Student: The target is a dienelactone hydrolase family protein from Nocardioides: MAEIVLFHHAGGLTEGVLDFAEKLRIVGHTVHTPDLFEGHTFADVEEGVAWAQARAGEDERVFADRAKAFVATLPTTELVYGGMSMGCARAAERVIYGEGALAAFFLYGAVDPAWWDKKWPADVPAEAHVTEEDPWRELEAEEGFVKGIAKAELFTYPGTGHLFLEPGHPDYDEELAHIVTSSIIDFLDEV

The starting design is a 91-residue minibinder: MKSSKERRRERSEEYKKKTKEFREELIKKLDEKIKEADEETREEVKEIREKVEKGGSISRVKHLLKKLGYEDLVEKIEKFIEDSPHFPPII

The two are predicted to dock like this:
């Protein structure tokens, strides 16, 4: 059993994010799903990105500060961090600048730890899950992920979808969703 | 017993192999439907075929085929999903 903080993608805290969190809860994990968008959700992820960028233009640390503030309310620092697309940066920041992180998992993308001015903790494993032809894919970030995190593992899958775990999204892929969810559950069993 | 890392890698590799084989089979079936379809439906099936070939969501492909009434192909997709290594629900 792990205690997990899951940071949502640019669509906000959608039903799809909550559904994934519930799948982890069903197998015995505690999952926190902080709402960094204060109730705003976007069916079109490009719209969510634009909205978030406008908010960051007014306060460039707004989402990072919300993520940090939420984690500070928890009674333990021995946490697993999950990130979805844009939320991957929020998860990585908590691993790098916080204390006690046990592991991280990244959906729909990976992070390059060189983006931050502190090192990823050598003992903290991480795994990332992306499709091979995802139009949002950042290959340089994936190279940095593998090279910069000692216990990193990158999983790539045939396909073109970005939000493939998001029911109701055009990218939703039921079989891939089961495969990736099962991988994350197995990963969490080792924590 | 296999480690968690080994299980995760094997699941990923098995999925890659199975989905490639299934998509190739599905494309052959779609080519058959293209030959048989009337002019209007043919263009819709060609678009679906292209989506399968480019790695588009199988769930989306199933939805589109169901709207066209190709229940035989819908059943093949449902069988493929059921035969996934981790189809049983997480409890």
């Amino acid at each position: 059993m792990a205690e997990i903080v899951l940071f949502h993608h640019a669509g906000g805290l959608t039903e799809g994010v909550l559904d994934f969190a519930e799948k982890l809860r069903i197998v015995g994990h505690t999952v926190h799903t902080p709402d960094l968008f204060e109730g705003h959700t976007f069916a079109d992820v490009e719209e969510g990105v634009a909205w978030a960028q406008a908010r960051a233009g007014e306060d460039e640390r707004v989402f990072a500060d919300r993520a940090k503030a939420f984690v500070a309310t928890l009674p333990t620092t021995e946490l697993v961090y999950g990130g979805m697309s844009m939320g991957c940066a929020r998860a990585a920041e908590r691993v790098i600048y916080g204390e006690g992180a046990l592991a991280a998992f990244f959906l729909y993308g990976a992070v390059d730890p060189a983006w931050w001015d502190k090192k990823w903790p050598a003992d903290v494993p991480a795994e990332a899950h992306v499709t091979e032809e995802d139009p949002w894919r950042e290959l340089e970030a994936e190279e940095g992920f593998v090279k910069g995190i000692a216990k990193a593992e990158l999983f790539t899958y045939p396909g073109t979808g970005h939000l493939f775990l998001e029911p109701g999204h055009p990218d939703y892929d039921e079989e891939l969703a089961h495969i990736v969810t099962s991988s994350i559950i197995d990963f969490l069993d080792e924590v | 017993m296999k480690s968690s890392k080994e299980r995760r890698r094997e699941r990923s590799e098995e999925y890659k192999k199975k989905t490639k084989e299934f998509r190739e089979e599905l494309i052959k079936k779609l080519d058959e439907k293209i030959k048989e379809a009337d002019e209007e439906t043919r263009e819709e099936v060609k678009e679906i075929r292209e989506k399968v070939e480019k790695g588009g969501s199988i769930s989306r492909v199933k939805h589109l085929l169901k709207k066209l009434g190709y229940e035989d192909l819908v059943e093949k997709i449902e069988k493929f999903i059921e035969d996934s290594p981790h189809f049983p629900p997480i409890i």

Where do they meet?

Tutor: Along the target's acid-rich helix from Glu174 to Glu190, its strand from Glu153 to Tyr157, and nearby loops. All structures and binding outcomes here are computed rather than measured. Each trial alters the best binder so far, called the reference. Residues numbered above 91 are the target's; the rest are the binder's unless I say otherwise.

Student: Arg11, in the first helix, lies against target Ile179 and Ser182 and forms a salt bridge with Asp186; Lys62 grazes Glu174. Is Arg11→Trp/Lys62→Asp predicted to bind more strongly than the reference?

Tutor: No, far more weakly, with no reliable placement. Tryptophan cannot keep the salt bridge, and aspartate may repel Glu174, so either could be responsible.

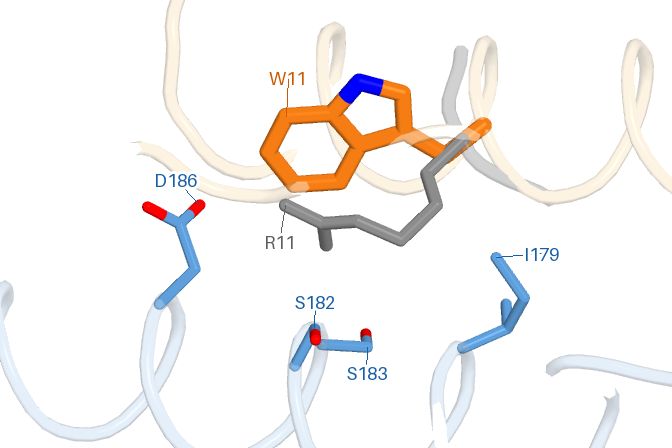
Arg11→Trp, with the old side chain gray, the new one orange, and target residues, including Ile179 and Asp186, blue. The close-ups each come from a single predicted structure, whose polar contacts are dashed; a bond that most other predictions lack is treated as absent in the text.

Student: Lys5 only brushes target Glu153. Is Lys5→Arg modelled as tighter or looser?

Tutor: Neither, so lysine stays. Arginine forms a salt bridge with Glu153, and contact with Ile185 passes from Ile90 to Phe87. Competition from water may leave that bridge worth little.

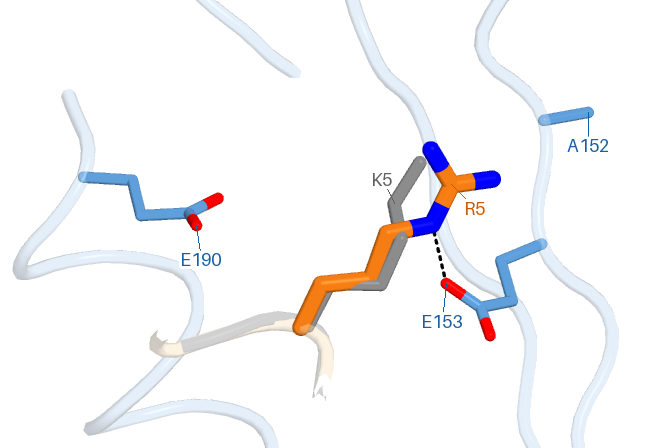
Lys5→Arg near target Glu153 and Glu190.

Student: Arg11→Leu/Ile91→Val replaces the arginine bridging Asp186 and the terminal residue, which skims target Ile26. Would predicted binding be unaffected?

Tutor: No, it would drop. Leu11 keeps only the Ile179 contact, while Val91 brushes target Lys23 and Ile26. Losing the salt bridge is the likelier cause, though the changes are not separated.

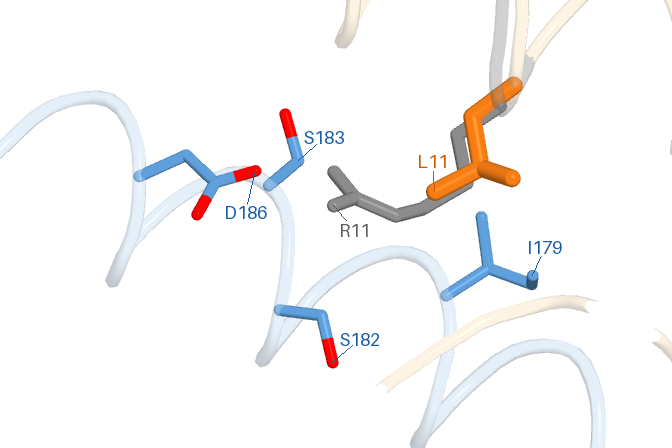
Arg11→Leu near target Ile179, Ser182 and Asp186.

Student: Lys16 hydrogen-bonds to the backbone of target Thr156 and rests on Pro158. Is Arg11→Leu/Lys16→Asp expected to be stronger?

Tutor: No, much weaker, without a dependable bound structure. It fares worse than the previous Leu11 variant, suggesting that swapping positive for negative at 16 adds harm on this acidic surface.

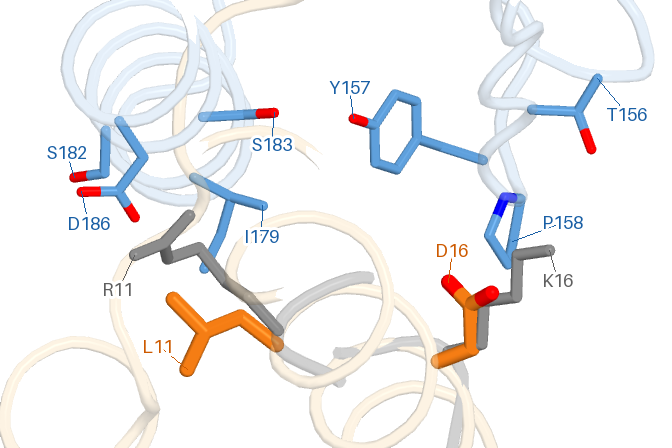
Arg11→Leu/Lys16→Asp laid onto the earlier pose, near target Thr156, Pro158 and Asp186.

Student: Arg23 grazes target Asp173, and Ile81, in the fourth helix, leans on Glu174. Is Arg23→Met/Ile81→Val predicted tighter or looser?

Tutor: Far looser, and its placement is uncertain. Methionine removes a charge near the target's acids, and valine shortens a contacting side chain, but these modest contacts hardly explain so large a loss.

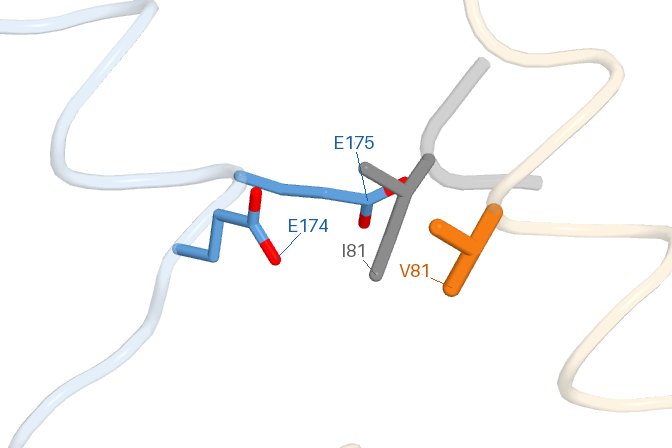
Ile81→Val near target Glu174 and Glu175.

Student: Ser4 hydrogen-bonds to the backbone of target Asp186 and touches Glu190; Lys5 skims Glu153. Would Ser4→Arg/Lys5→Tyr leave modelled binding unaffected?

Tutor: No, it would fall sharply, leaving no convincing arrangement. The bulkier pair may fit poorly at the start of the helix, though neither can be singled out.

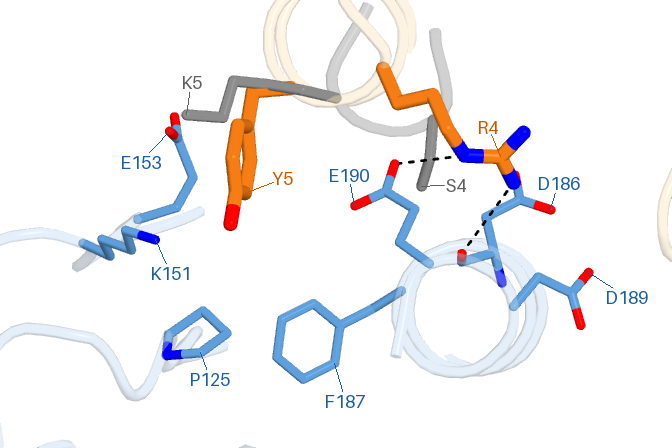
Ser4→Arg/Lys5→Tyr near target Glu153, Asp186 and Glu190.

Student: Arg11→Pro/Ile81→Ser replaces the partners of target Asp186 and Glu174. Is it stronger in the prediction?

Tutor: No, far weaker, with no settled position. Proline removes the charge and probably disrupts the first helix, while serine offers Glu174 less surface.

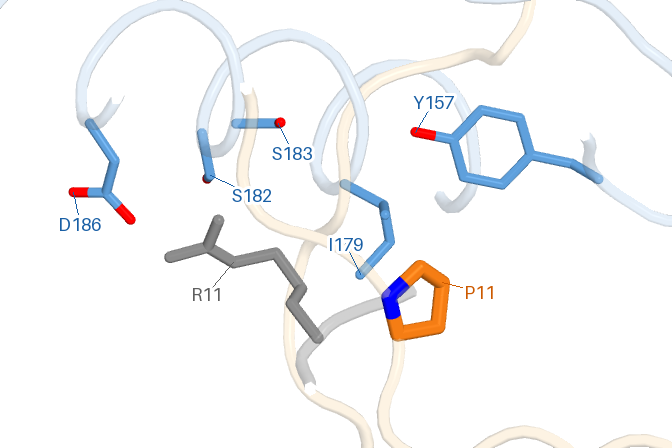
Arg11→Pro laid onto the earlier pose, near target Ile179 and Asp186.

Student: Arg7 pairs with target Asp186. Arg8 pairs with Glu127 and Glu153 and lies against Phe155, Ser183, Asp186 and Phe187. Is Arg7→Lys/Arg8→Ile computed to be tighter or looser?

Tutor: Much looser, with no trustworthy complex. Lysine keeps its position's charge, so suspicion falls on isoleucine, which lacks both the charge and the reach of Arg8.

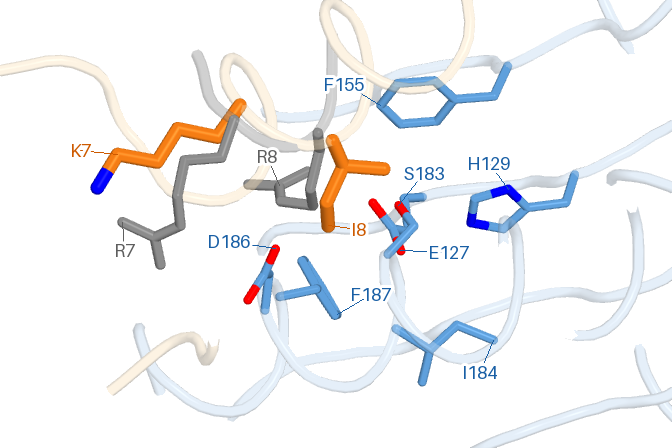
Arg7→Lys/Arg8→Ile laid onto the earlier pose, near target Glu127, Phe155 and Asp186.

Student: Would Arg8→Glu/Ile91→Leu, replacing that same arginine and the residue brushing target Ile26, leave predicted binding unaffected?

Tutor: No, it would drop steeply, and no clear placement emerges. Glutamate probably repels the acids that Arg8 attracts.

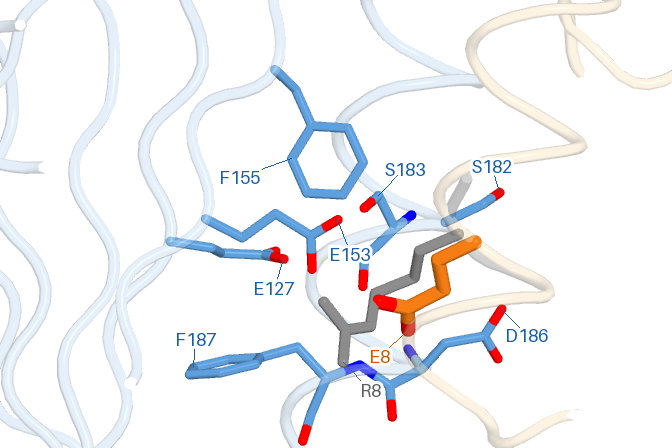
Arg8→Glu laid onto the earlier pose, near target Glu127, Glu153 and Asp186.

Student: The reference is still the starting design. Phe80, in the fourth helix, touches target Glu175, and Phe87, in the tail, touches His178. Is Phe80→Trp/Phe87→Tyr expected to be stronger?

Tutor: Yes, stronger, and it becomes the reference. Both rings keep their partners. Elsewhere, Arg11 gains a hydrogen bond to Ser183 and the Lys5 backbone gains one to Glu190, while Arg8 loses its Glu153 bridge. Rings bearing polar groups may suit this polar patch, but the credit belongs to the pair.

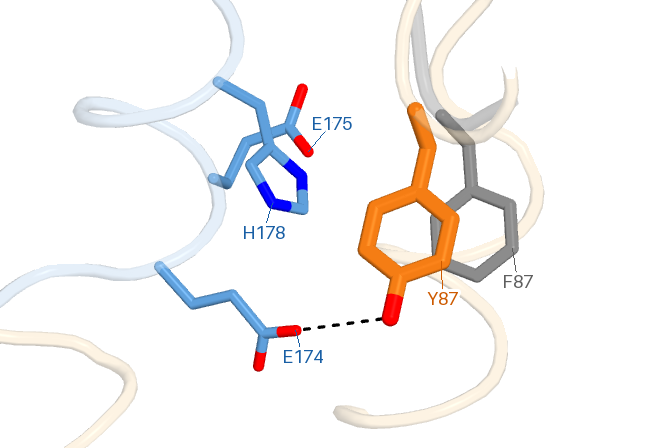
Phe87→Tyr near target Glu174, Glu175 and His178.

Student: Tyr15, in the first helix, nestles among target Tyr157, Pro158, Glu175, Leu176 and Ile179. Loop residue Ser57 hydrogen-bonds to the Tyr172 backbone. Is Tyr15→Lys/Ser57→Thr modelled as tighter or looser?

Tutor: Far looser, without a credible bound position. Lysine probably cannot fill that largely nonpolar patch as a ring does, and threonine's methyl group may crowd the loop.

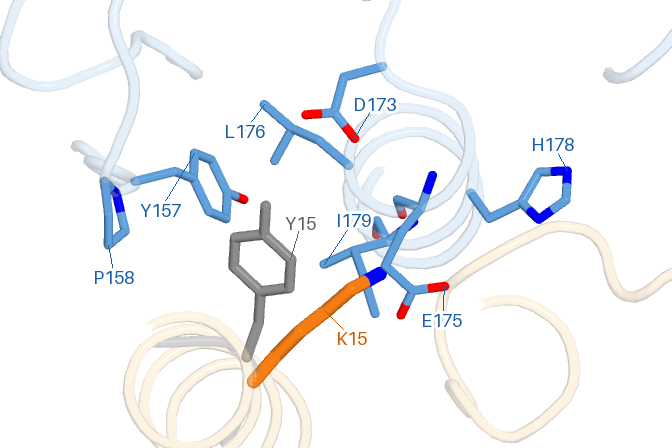
Tyr15→Lys laid onto the earlier pose, near target Tyr157, Pro158, Leu176 and Ile179.

Student: Given Ser4's bond to the Asp186 backbone, would Ser4→His leave predicted binding unaffected?

Tutor: Yes, essentially, and serine stays. Histidine loses the bond but lies against Asp189 and Glu190, while Arg8 gains packing against Glu127. These exchanges may cancel.

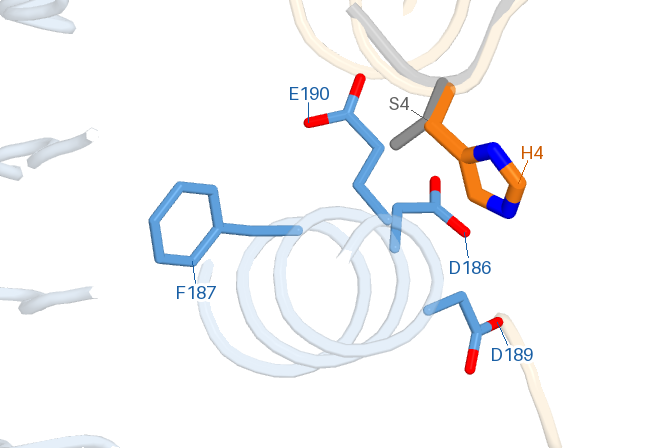
Ser4→His near target Asp186, Asp189 and Glu190.

Student: Lys54, in the second helix, grazes target Thr160, and Ser57 bonds to Tyr172. Is Lys54→Gln/Ser57→Asn predicted to be stronger?

Tutor: No, much weaker, and its position is unresolved. Both replacements of Ser57 fare badly, suggesting a snug fit for serine, although each comes with another change.

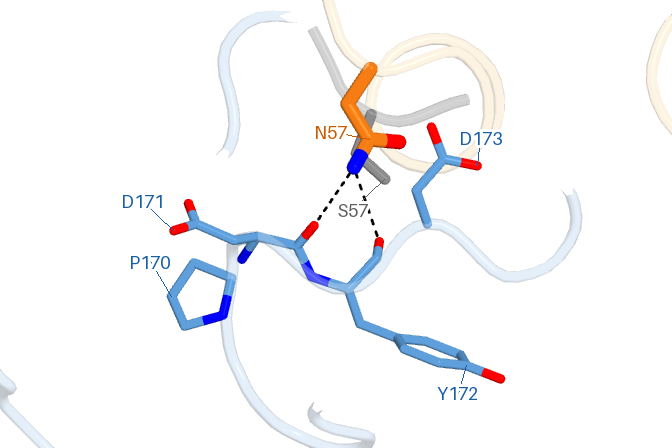
Ser57→Asn near target Asp171, Tyr172 and Asp173.

Student: Ile58, in the third helix, hydrogen-bonds through its backbone to target Asp173. Is Ile58→Leu computed to be tighter or looser?

Tutor: Looser. Leucine only skims Asp173, and Gly55 loses its backbone bond with Thr160, although Trp80 gains a hydrogen bond to Glu175. Different branching may shift the neighbouring backbone out of alignment.

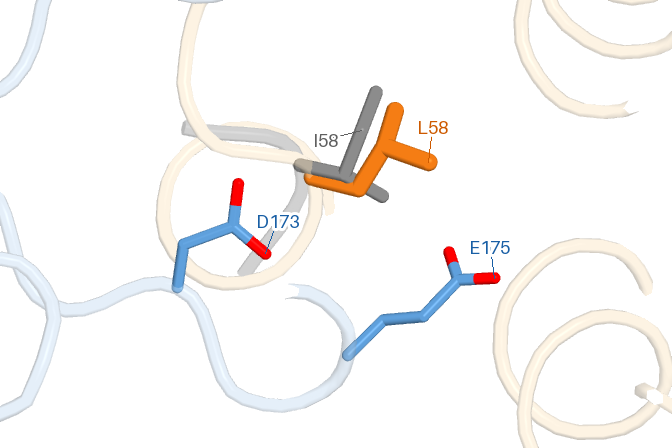
Ile58→Leu near target Asp173 and Glu175.

Student: Next door, Ser59 touches target Tyr172 and hydrogen-bonds to the Glu174 backbone. Would Ser59→Thr leave modelled binding unaffected?

Tutor: No, it would rise, so Thr59 joins the reference. The contacts are unchanged and do not explain the gain. Perhaps the added methyl group steadies the hydroxyl in its bonding position.

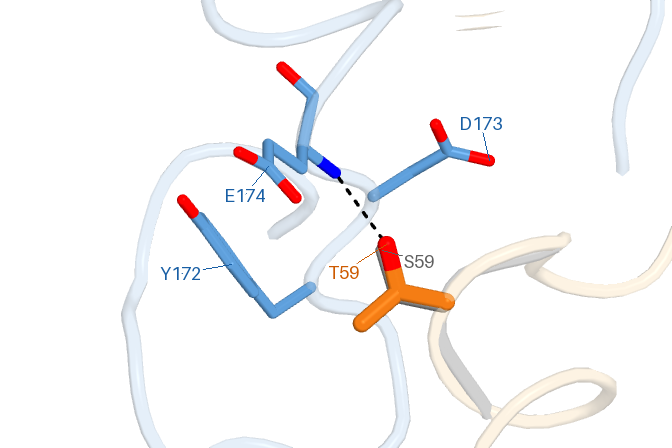
Ser59→Thr near target Tyr172, Asp173 and Glu174.

Student: Ser12, in the first helix, touches target Phe155, and Ile91 now rests on target Ile26. Is Ser12→Gln/Ile91→Leu expected to be stronger?

Tutor: Yes, stronger, and both carry forward. Gln12 contacts Phe155 and Tyr157 and hydrogen-bonds to the Thr156 backbone; Leu91 moves to target Lys23. Lys16 trades its Thr156 backbone bond for a salt bridge with Glu132, and Arg9 trades packing against Glu153 for a bond to the Leu154 backbone. Glutamine's longer reach to the strand plausibly helps, though its effect is not isolated.

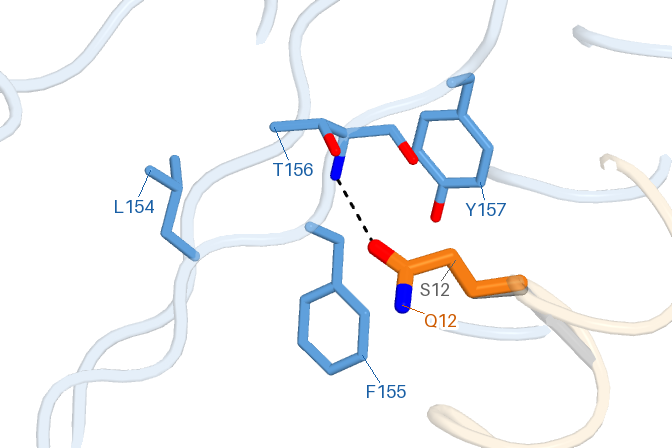
Ser12→Gln near target Phe155, Thr156 and Tyr157.

Student: Further along that helix, Lys18 has no lasting target contact, and Thr19 touches Pro158. Is Lys18→Arg/Thr19→Val predicted tighter or looser?

Tutor: Tighter, making it the reference. Arg18 forms a salt bridge with Glu175, Val19 stays against Pro158, and the His86 backbone gains a bond to His178. The charge pair, a nonpolar partner for proline, or both may contribute.

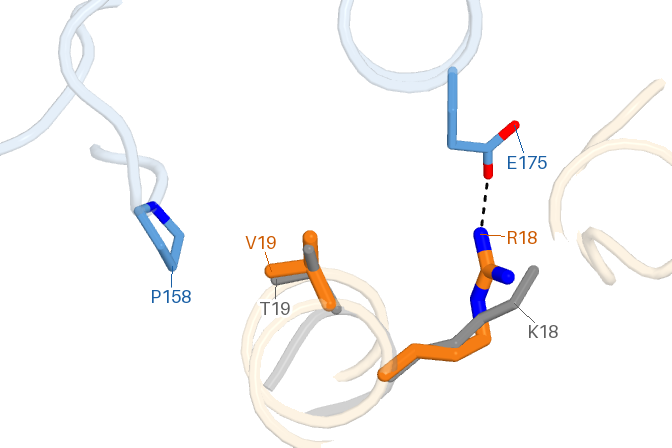
Lys18→Arg/Thr19→Val near target Pro158 and Glu175.

Student: Lys5 now lies against target Glu153 and pairs with its charge. Lys16 pairs with Glu132, bonds to Thr156 and touches Pro158. Would Lys5→Phe/Lys16→Arg leave predicted binding unaffected?

Tutor: Yes, essentially, so the reference stands. Phe5 gives up the salt bridge and lies against Glu153 and Phe155. Arg16 keeps lysine's contacts and adds a bond to the Thr156 backbone. Gains and losses may balance, or both may be small.

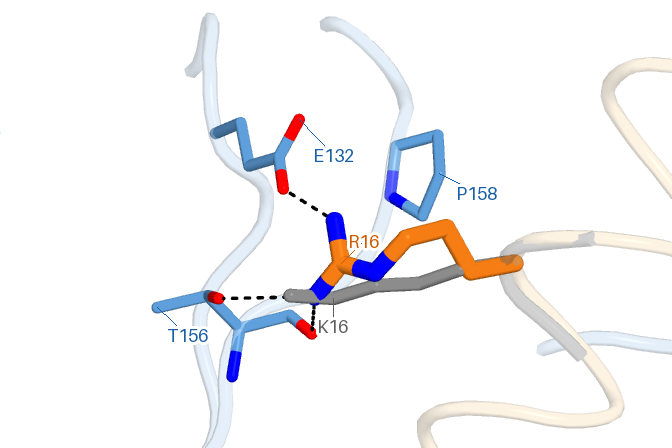
Lys16→Arg near target Glu132, Thr156 and Pro158.

Student: Which design is best overall?

Tutor: The one carrying Ser12→Gln/Lys18→Arg/Thr19→Val/Ser59→Thr/Phe80→Trp/Phe87→Tyr/Ile91→Leu. It is predicted to bind far better than the start, with a confidently modelled interface. Its sequence is: MKSSKERRRERQEEYKKRVKEFREELIKKLDEKIKEADEETREEVKEIREKVEKGGSITRVKHLLKKLGYEDLVEKIEKWIEDSPHYPPIL

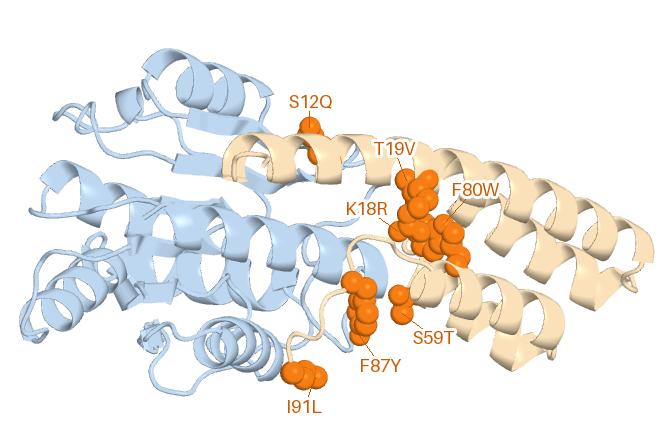
The final complex, with the target pale blue, the binder pale orange, and side chains differing from the start as orange spheres.

Student: What does this target want from a binder?

Tutor: The predictions favor a first helix rich in long, positive side chains: Arg8 toward target Glu127 and Glu190, Arg7 and Arg11 toward Asp186, and lysine or arginine at 16 toward Glu132. Tyr15 supplies a ring between the target's strand and helix. Positions 55 to 59 add a close-fitting run of hydrogen bonds, best with Ser57, Ile58 and Thr59.

They also favor glutamine at 12 reaching the strand, arginine at 18 facing Glu175, valine at 19 on Pro158, and aromatics with polar groups at 80 and 87, though each of these comes from a paired change.

They argue against removing or reversing the charges at 8, 11 and 16, putting proline in the first helix, losing the ring at 15, or reshaping 57 and 58. Of those, only Ile58→Leu is tested alone. An extra contact does not guarantee better predicted binding, as arginine at 5 shows.